Interviewer: The target is shikimate kinase from the Bacteroidota/Chlorobiota group: MVERQNKIYLTGFMGSGKSTLAPLLANVLGYTVLDLDAEIERLNNMTISEMFRIHGESYFREKEHTILLQTKQEENIIVALGGGTITIGDNLDIIKSSGLLVYLKTTPEVILRRVKRKETRPMLHDEKGIVLTDDALRERIRALLAKREPFYSQADITIEVGDVAIAFTVDRIIKSIRKHIDE

The starting minibinder is: MTEEEKKELIEKLYDIEDELNAMGIKLIYQLGKTKDKKEKKDIKREIKILYEAHMEVLAARQKVEAL

Modelled complex:
């Protein structure tokens, strides 16, 4: 008898809380957690930035695709995706055929507020390291979200996340996941 | 209230919200480590109380933002 597979994939823009939420969800559900980008870095003994510089983007995307395929064999796992993972090749199809895709939807205004409070985030600076104005940063966020939204919106579950209590967000996500599993 | 005083108050309210989130995160991890059913129920109640407290602070911040 094939065991029931409960694989949860989290997607969303930078600052949506994937890296914070994934281990919390795994803890409550009794699942393991995999941070896709961190696992790629661990297996290759280099940062993604170094990987792009030394081997190019296609090398990173090949490693990304390989590890993503390996998650099909896992059970009871939360996979935190990179922000662009679902936009690459057939990754979205792999994910949706393998498990439940959860989109952590965040507004440009919430992202702007979070990024500004931490000032050292790379998104605050242009390619020359100069701090972007609020308007330039907002437009950068909006443009990136617009390019990715057609992919994010294909998620099985969309949870709007904002400047709210983290425990509330965890509870909402778990309730939505359990509803889908029990159907 | 000056605009500078308003901005300072808003920032302090955000700091309180951050502390409430940090406490909630610690309780969620504690919940995962706890095996006793009664202790789990008590931790869940605390999380709910912290959530409610956080929403009150958030509401206060939004009112100040609207001034």
């Amino acid at each position: 008898m094939v065991e029931r597979q409960n694989k949860i994939y989290l997607t969303g823009f930078m600052g949506s809380g994937k890296s914070t939420l994934a281990p919390l969800l795994a803890n409550v559900l009794g699942y393991t957690v995999l941070d896709l980008d961190a696992e790629i870095e661990r297996l290759n003994n280099m940062t993604i930035s170094e990987m792009f510089r030394i081997h190019g983007e296609s090398y990173f995307r090949e490693k990304e695709h390989t590890i993503l395929l390996q998650t099909k064999q896992e059970e009871n796992i939360i996979v935190a995706l990179g922000g662009g993972t679902i936009t690459i090749g057939d990754n979205l199809d792999i994910i949706k055929s393998s498990g439940l895709l959860v989109y952590l939807k965040t507004t440009p205004e919430v992202i702007l507020r979070r990024v500004k409070r931490k000032e050292t985030r790379p998104m605050l600076h242009d390619e020359k390291g100069i701090v972007l104005t609020d308007d330039a940063l907002r437009e950068r966020i909006r443009a990136l979200l617009a390019k990715r939204e057609p992919f994010y919106s294909q998620a099985d579950i969309t949870i709007e996340v904002g400047d709210v209590a983290i425990a509330f967000t965890v509870d909402r996500i778990i309730k939505s996941i359990r509803k889908h599993i029990d159907e | 209230m000056t605009e500078e005083e308003k901005k300072e108050l808003i920032e302090k309210l955000y700091d309180i919200e951050d502390e409430l989130n940090a406490m909630g995160i610690k309780l969620i991890y504690q919940l995962g480590k706890t095996k006793d059913k009664k202790e789990k129920k008590d931790i869940k109640r605390e999380i709910k109380i912290l959530y409610e407290a956080h929403m009150e602070v958030l509401a206060a911040r939004q009112k100040v933002e609207a001034l």

Designer: Every structure and binding outcome here is predicted rather than measured.

Interviewer: Does the first mutation, Y29L, weaken or strengthen the binder's association with the target?

Designer: It is predicted to do neither, so the starting design stays. Tyrosine at this spot in the binder's first helix rests against the target's L24. Leucine keeps that hydrophobic contact and also reaches the target's N27, with no evident benefit.

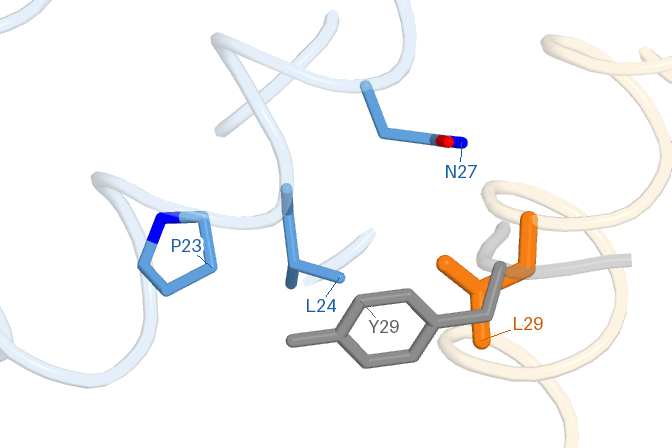
Y29L beside target P23, L24 and N27, with the old side chain gray, the new one orange and target residues blue. Only one of the repeated predictions is pictured each time, with dashes for its possible hydrogen bonds; the description keeps to bonds found in a majority of the models.

Interviewer: Does combining Y29L with I47L and H54Y make a better or a worse binder?

Designer: A better one, by prediction, and all three carry forward. In the second helix, histidine 54 touched the target's A165. Tyrosine spreads across target V164, A165 and F168 and hydrogen bonds to the A165 backbone, while position 47 loses a marginal contact. Elsewhere, binder N21 shifts its hydrogen bond from the backbone of target I166 to that of A167. The larger ring at 54 plausibly explains the gain, though this round doesn't isolate it.

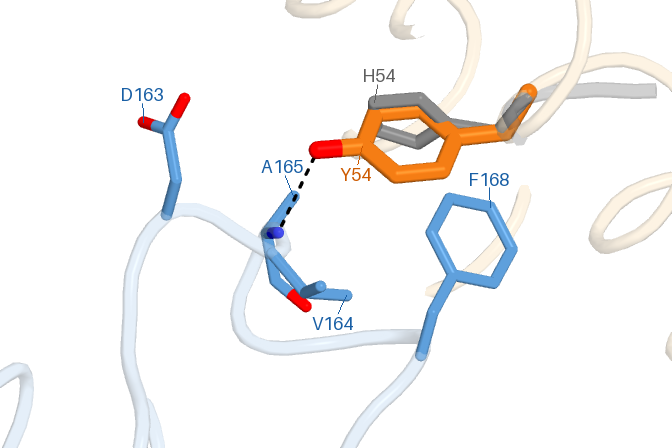
H54Y with target D163, V164, A165 and F168.

Interviewer: Is Y54Q a downgrade from the best design so far?

Designer: Yes, a predicted downgrade, so tyrosine stays. The variant has no reliable placement on the target, which leaves its contacts unknown. Glutamine can hydrogen bond, but it probably cannot replace an aromatic ring lying against the target's nonpolar V164, A165 and F168.

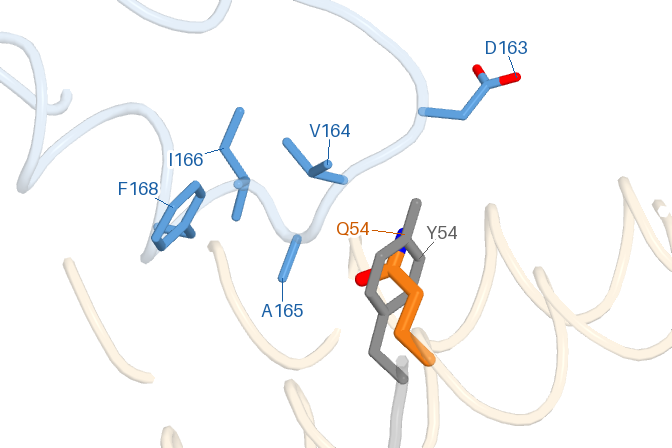
Y54Q with target D163, V164, A165, I166 and F168.

Interviewer: Would I28A be a stronger or a weaker candidate?

Designer: Far weaker, the prediction suggests, and it is dropped. Isoleucine 28, in the first helix, nestles against target L24, A167 and V170. With alanine, no convincing complex emerges. A lone methyl group is presumably too short to fill that hydrophobic space.

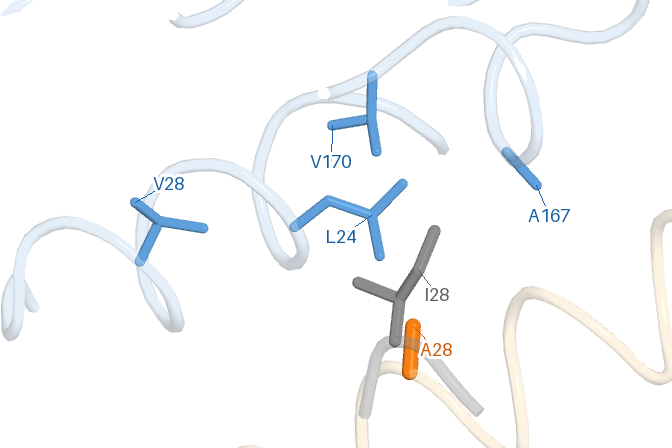
I28A among target L24, V28, A167 and V170.

Interviewer: Should the combination of D18S, L50K and Q62E be avoided?

Designer: Yes, predicted binding drops, and the binder's position becomes uncertain. Its D18 formed salt bridges with target R117 and K118, which serine cannot do. L50K puts a charge where leucine met the target's F168, and Q62E puts an acid near the target's acidic D163. Any of these could be responsible, and none is kept.

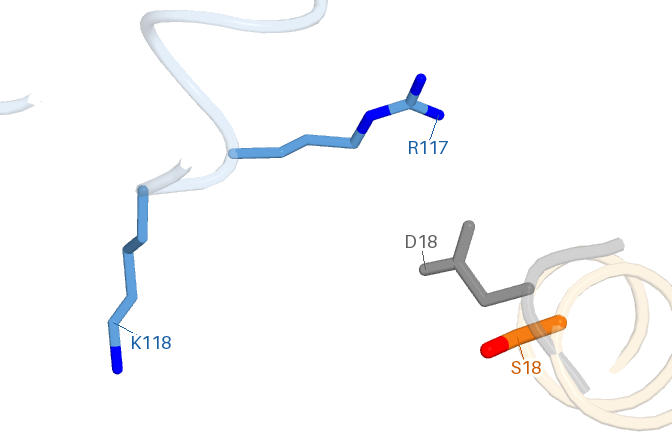
D18S with target R117 and K118.

Interviewer: Does Q62K hurt or help binding?

Designer: Neither, as modelled, so glutamine remains. It only grazes the target's D163 from the second helix, whereas lysine forms a salt bridge there. A flexible charge pair near the surface may earn little, since water already solvates both partners well.

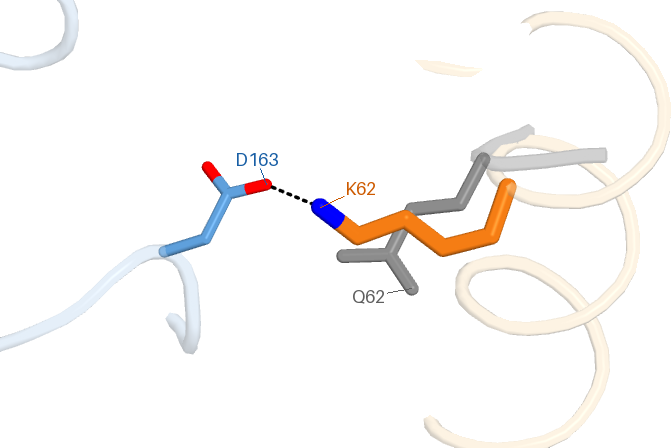
Q62K with target D163.

Interviewer: Does the reversal L29Y weaken or strengthen the association?

Designer: It does neither in the prediction, and leucine stays. Tyrosine still lies against the target's L24, and a backbone hydrogen bond to target N27 replaces leucine's packing there. As in the first round, either side chain seems to serve.

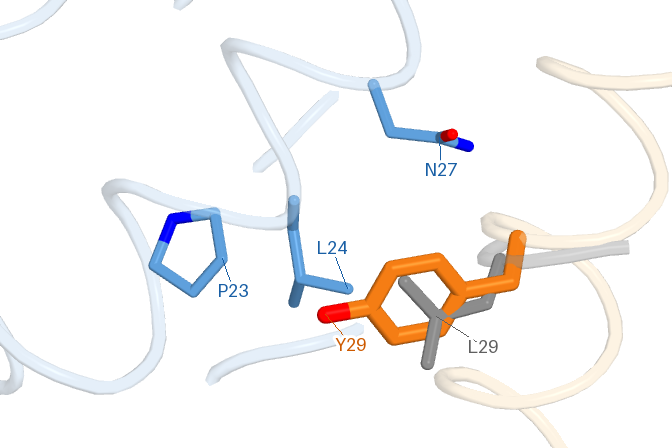
L29Y beside target P23, L24 and N27.

Interviewer: Do D15E, Y51F and Q62L together give a better or a worse binder?

Designer: A worse binder is predicted, with no dependable bound arrangement, so they are set aside. Beforehand, binder D15 paired with target R117, binder Y51 leaned on target F168, and binder Q62 brushed target D163. The mutations lengthen an acid, remove a hydroxyl and make a polar position greasy, but the old contacts don't reveal which matters.

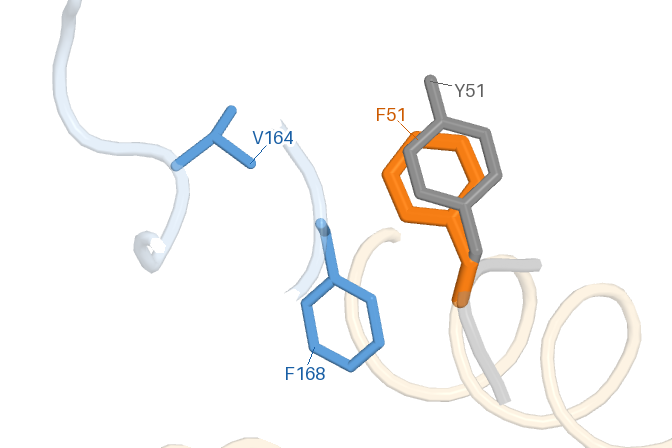
Y51F with target V164 and F168.

Interviewer: Should N21E be considered a downgrade?

Designer: No, a predicted upgrade, and it becomes the best design so far. Asparagine 21, in the first helix, touched the target's A165 and hydrogen bonded to its A167 backbone. Glutamate touches both and bonds to the backbone of target I166 as well as A167. Those residues begin a helix, where exposed backbone NH groups tend to welcome a negative charge, which likely explains the gain.

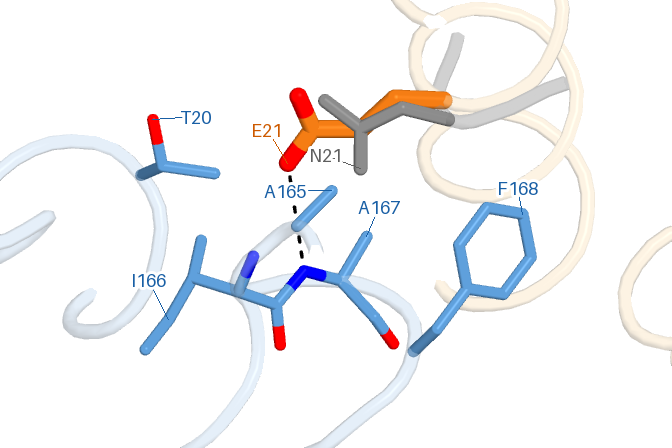
N21E with target T20, A165, I166, A167 and F168.

Interviewer: Would a variant with Y14Q, Y51V, L58R and E65Q be a stronger or a weaker candidate?

Designer: Much weaker, going by the prediction, and it is discarded. Binder Y14 lay against target R113 and R117 and hydrogen bonded to R113, while glutamine hardly reaches either. The salt bridges from binder E65 to target R113 and from binder E11 to target R117 also vanish. Valine 51 still meets the target's F168, and arginine 58 gains a salt bridge with its D163. Losing hold of the target's arginines is a reasonable explanation, but the mutations can't be separated.

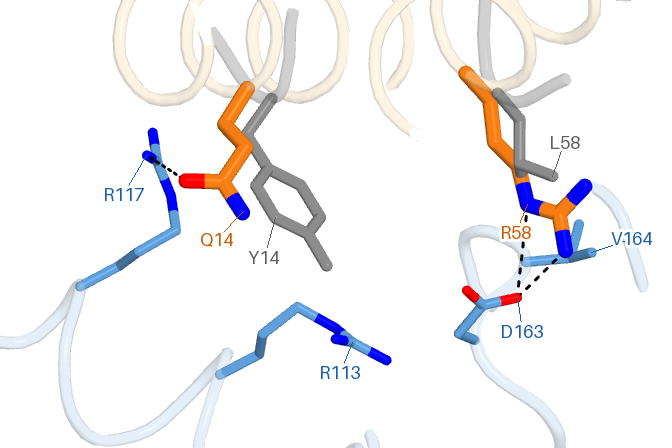
Y14Q and L58R with target R113, R117, D163 and V164.

Interviewer: Should the set D18N, I25Y, L50E and E65A be avoided?

Designer: Yes, expected binding falls sharply, and no trustworthy complex is found. D18N and E65A remove acids that paired with target R117 and R113. I25Y puts a bulky ring where isoleucine fitted against target T20, L24 and A167, and L50E brings a charge to target F168. Each could contribute, and all are left behind.

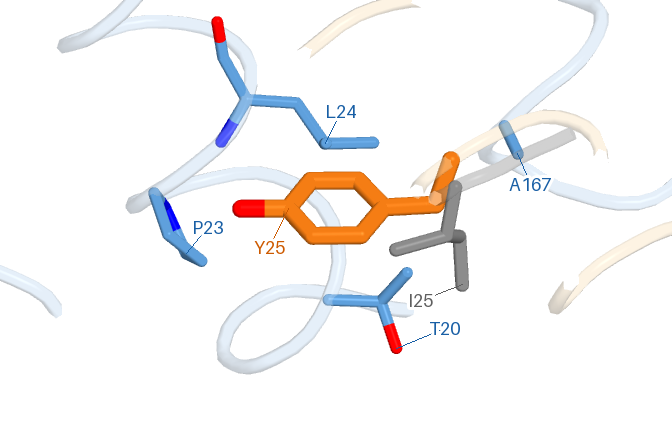
I25Y, laid onto the earlier design's pose, with target T20, P23, L24 and A167.

Interviewer: Does G24A hurt or help?

Designer: It helps predicted binding and is adopted. Glycine 24, in the first helix, scarcely reached the target's F168, while alanine's methyl group sits against that ring. Alanine also favors a helix more than glycine does, so both packing and helix stability may contribute.

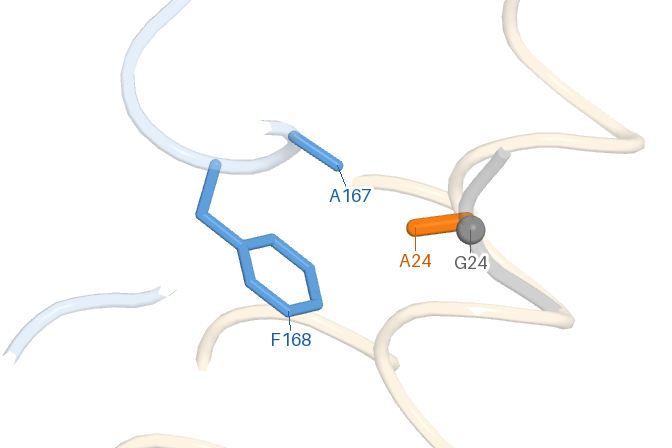
G24A with target A167 and F168.

Interviewer: Do A24V, L50I and Y54F together weaken or strengthen the association?

Designer: They weaken it greatly in the prediction, so the best design so far stands. Phenylalanine 54 keeps the packing against target V164, A165 and F168 but, lacking a hydroxyl, loses the hydrogen bond to the A165 backbone. Valine 24 touches target A167 as well as F168, and position 50 only skims F168 before and after. The lost bond could be costly, as could a branched valine in a tight spot.

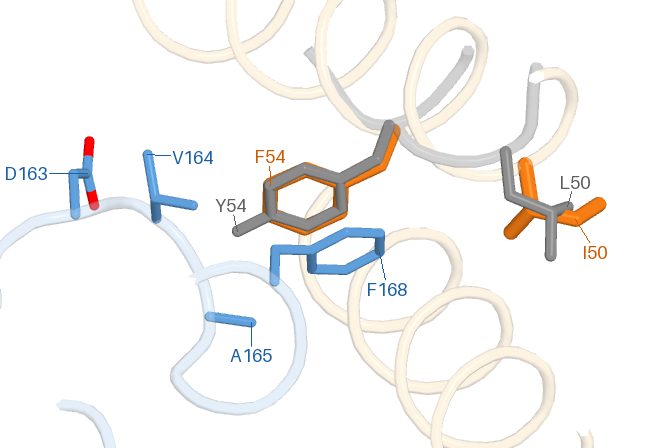
Y54F and L50I with target D163, V164, A165 and F168.

Interviewer: Does T2S make this a better or a worse binder?

Designer: Neither; computed binding stays comparable, and threonine is retained. Position 2 lies in a loop at the binder's start, where neither residue makes lasting contact with the target.

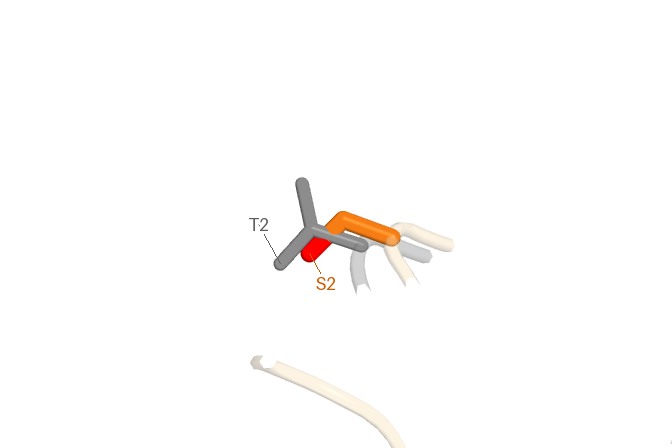
T2S, with no target residue close enough to be drawn.

Interviewer: Is a variant with E11K, Y14F, I25V and Y54E a downgrade?

Designer: Yes, a large predicted downgrade with no credible bound structure, so it goes no further. E11K reverses a charge that paired with target R117, and Y14F removes the hydroxyl from a residue that hydrogen bonded to target R113. I25V shortens a side chain resting on target T20, L24 and A167. Y54E gives up the aromatic ring, as the unfavorable Y54Q did, though here the blame may be shared.

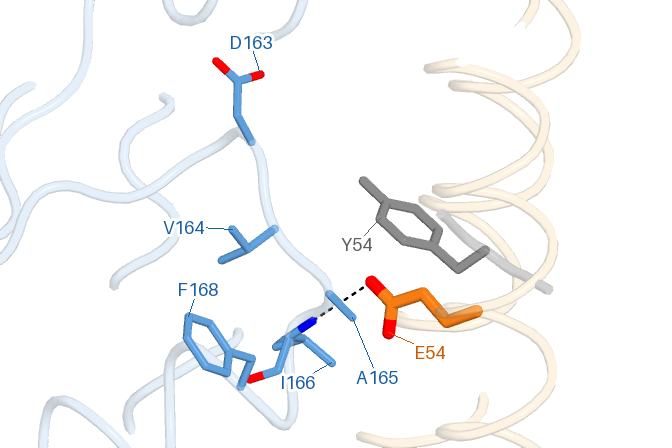
Y54E with target D163, V164, A165, I166 and F168.

Interviewer: Would L20K, R45M, E56K and Q62K make a stronger or a weaker candidate?

Designer: Stronger, the prediction suggests, and all four are kept. Lysine 62 turns a hydrogen bond with target D163 into a salt bridge. Binder position 20 remains at the fringe of target F168, while 45 and 56 make no consistent target contact. Since Q62K alone was neutral in an earlier design, the contacts don't fully explain this gain.

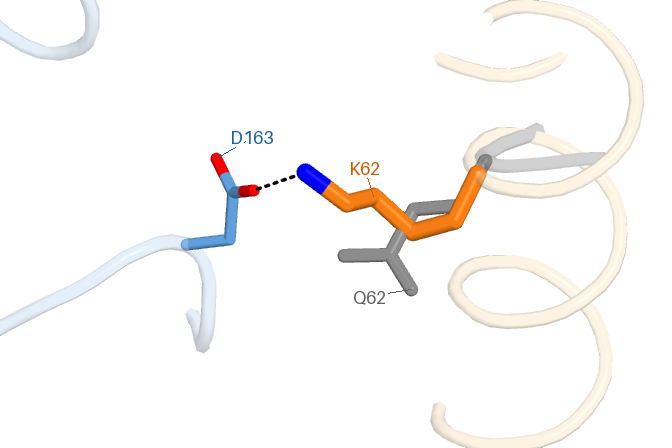
Q62K beside target D163.

Interviewer: Which design is best overall?

Designer: That one, which is predicted to bind far better than the start. It carries L20K, N21E, G24A, Y29L, R45M, I47L, H54Y, E56K and Q62K.

Its sequence is: MTEEEKKELIEKLYDIEDEKEAMAIKLILQLGKTKDKKEKKDIKMELKILYEAYMKVLAARKKVEAL

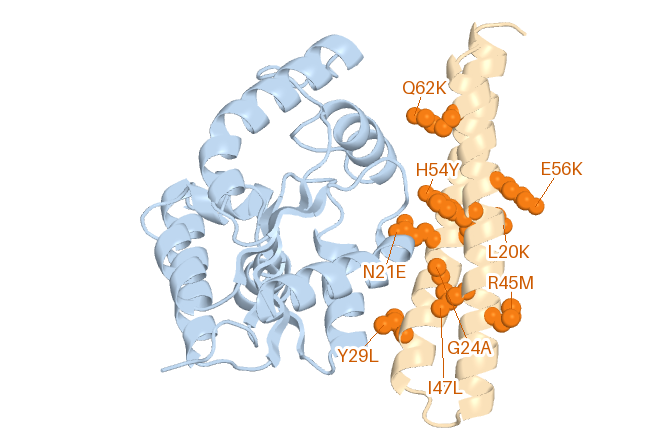
The whole final complex, with the target pale blue, the binder pale orange and side chains that differ from the start as orange spheres.

Interviewer: What does this target want from a binder?

Designer: The predictions favor close hydrophobic packing around the target's L24 and its stretch from V164 to F168, together with hydrogen bonds to that stretch's backbone. Single mutations give the clearest evidence: the binder does better with glutamate than asparagine at 21, alanine than glycine at 24, isoleucine than alanine at 28, and tyrosine than glutamine at 54. Binder I25, L50, Y51, M55 and L58 fill out the packing, and position 29 accepts leucine or tyrosine.

Around that patch, the favored designs match the target's charges. Binder E11, D15 and D18 pair with target R117, and binder Y14 lies against target R113 and R117, although these positions were changed only in combinations. Binder R61 and K62 pair with target D163, but a new salt bridge does not by itself ensure a gain.

The predictions argue against cutting 28 down to alanine or replacing the ring at 54 with a flexible polar side chain. More tentatively, they disfavor removing the acids that face the target's arginines, putting a charge at 50, enlarging 24 beyond alanine, or taking the hydroxyl off the binder's Y54.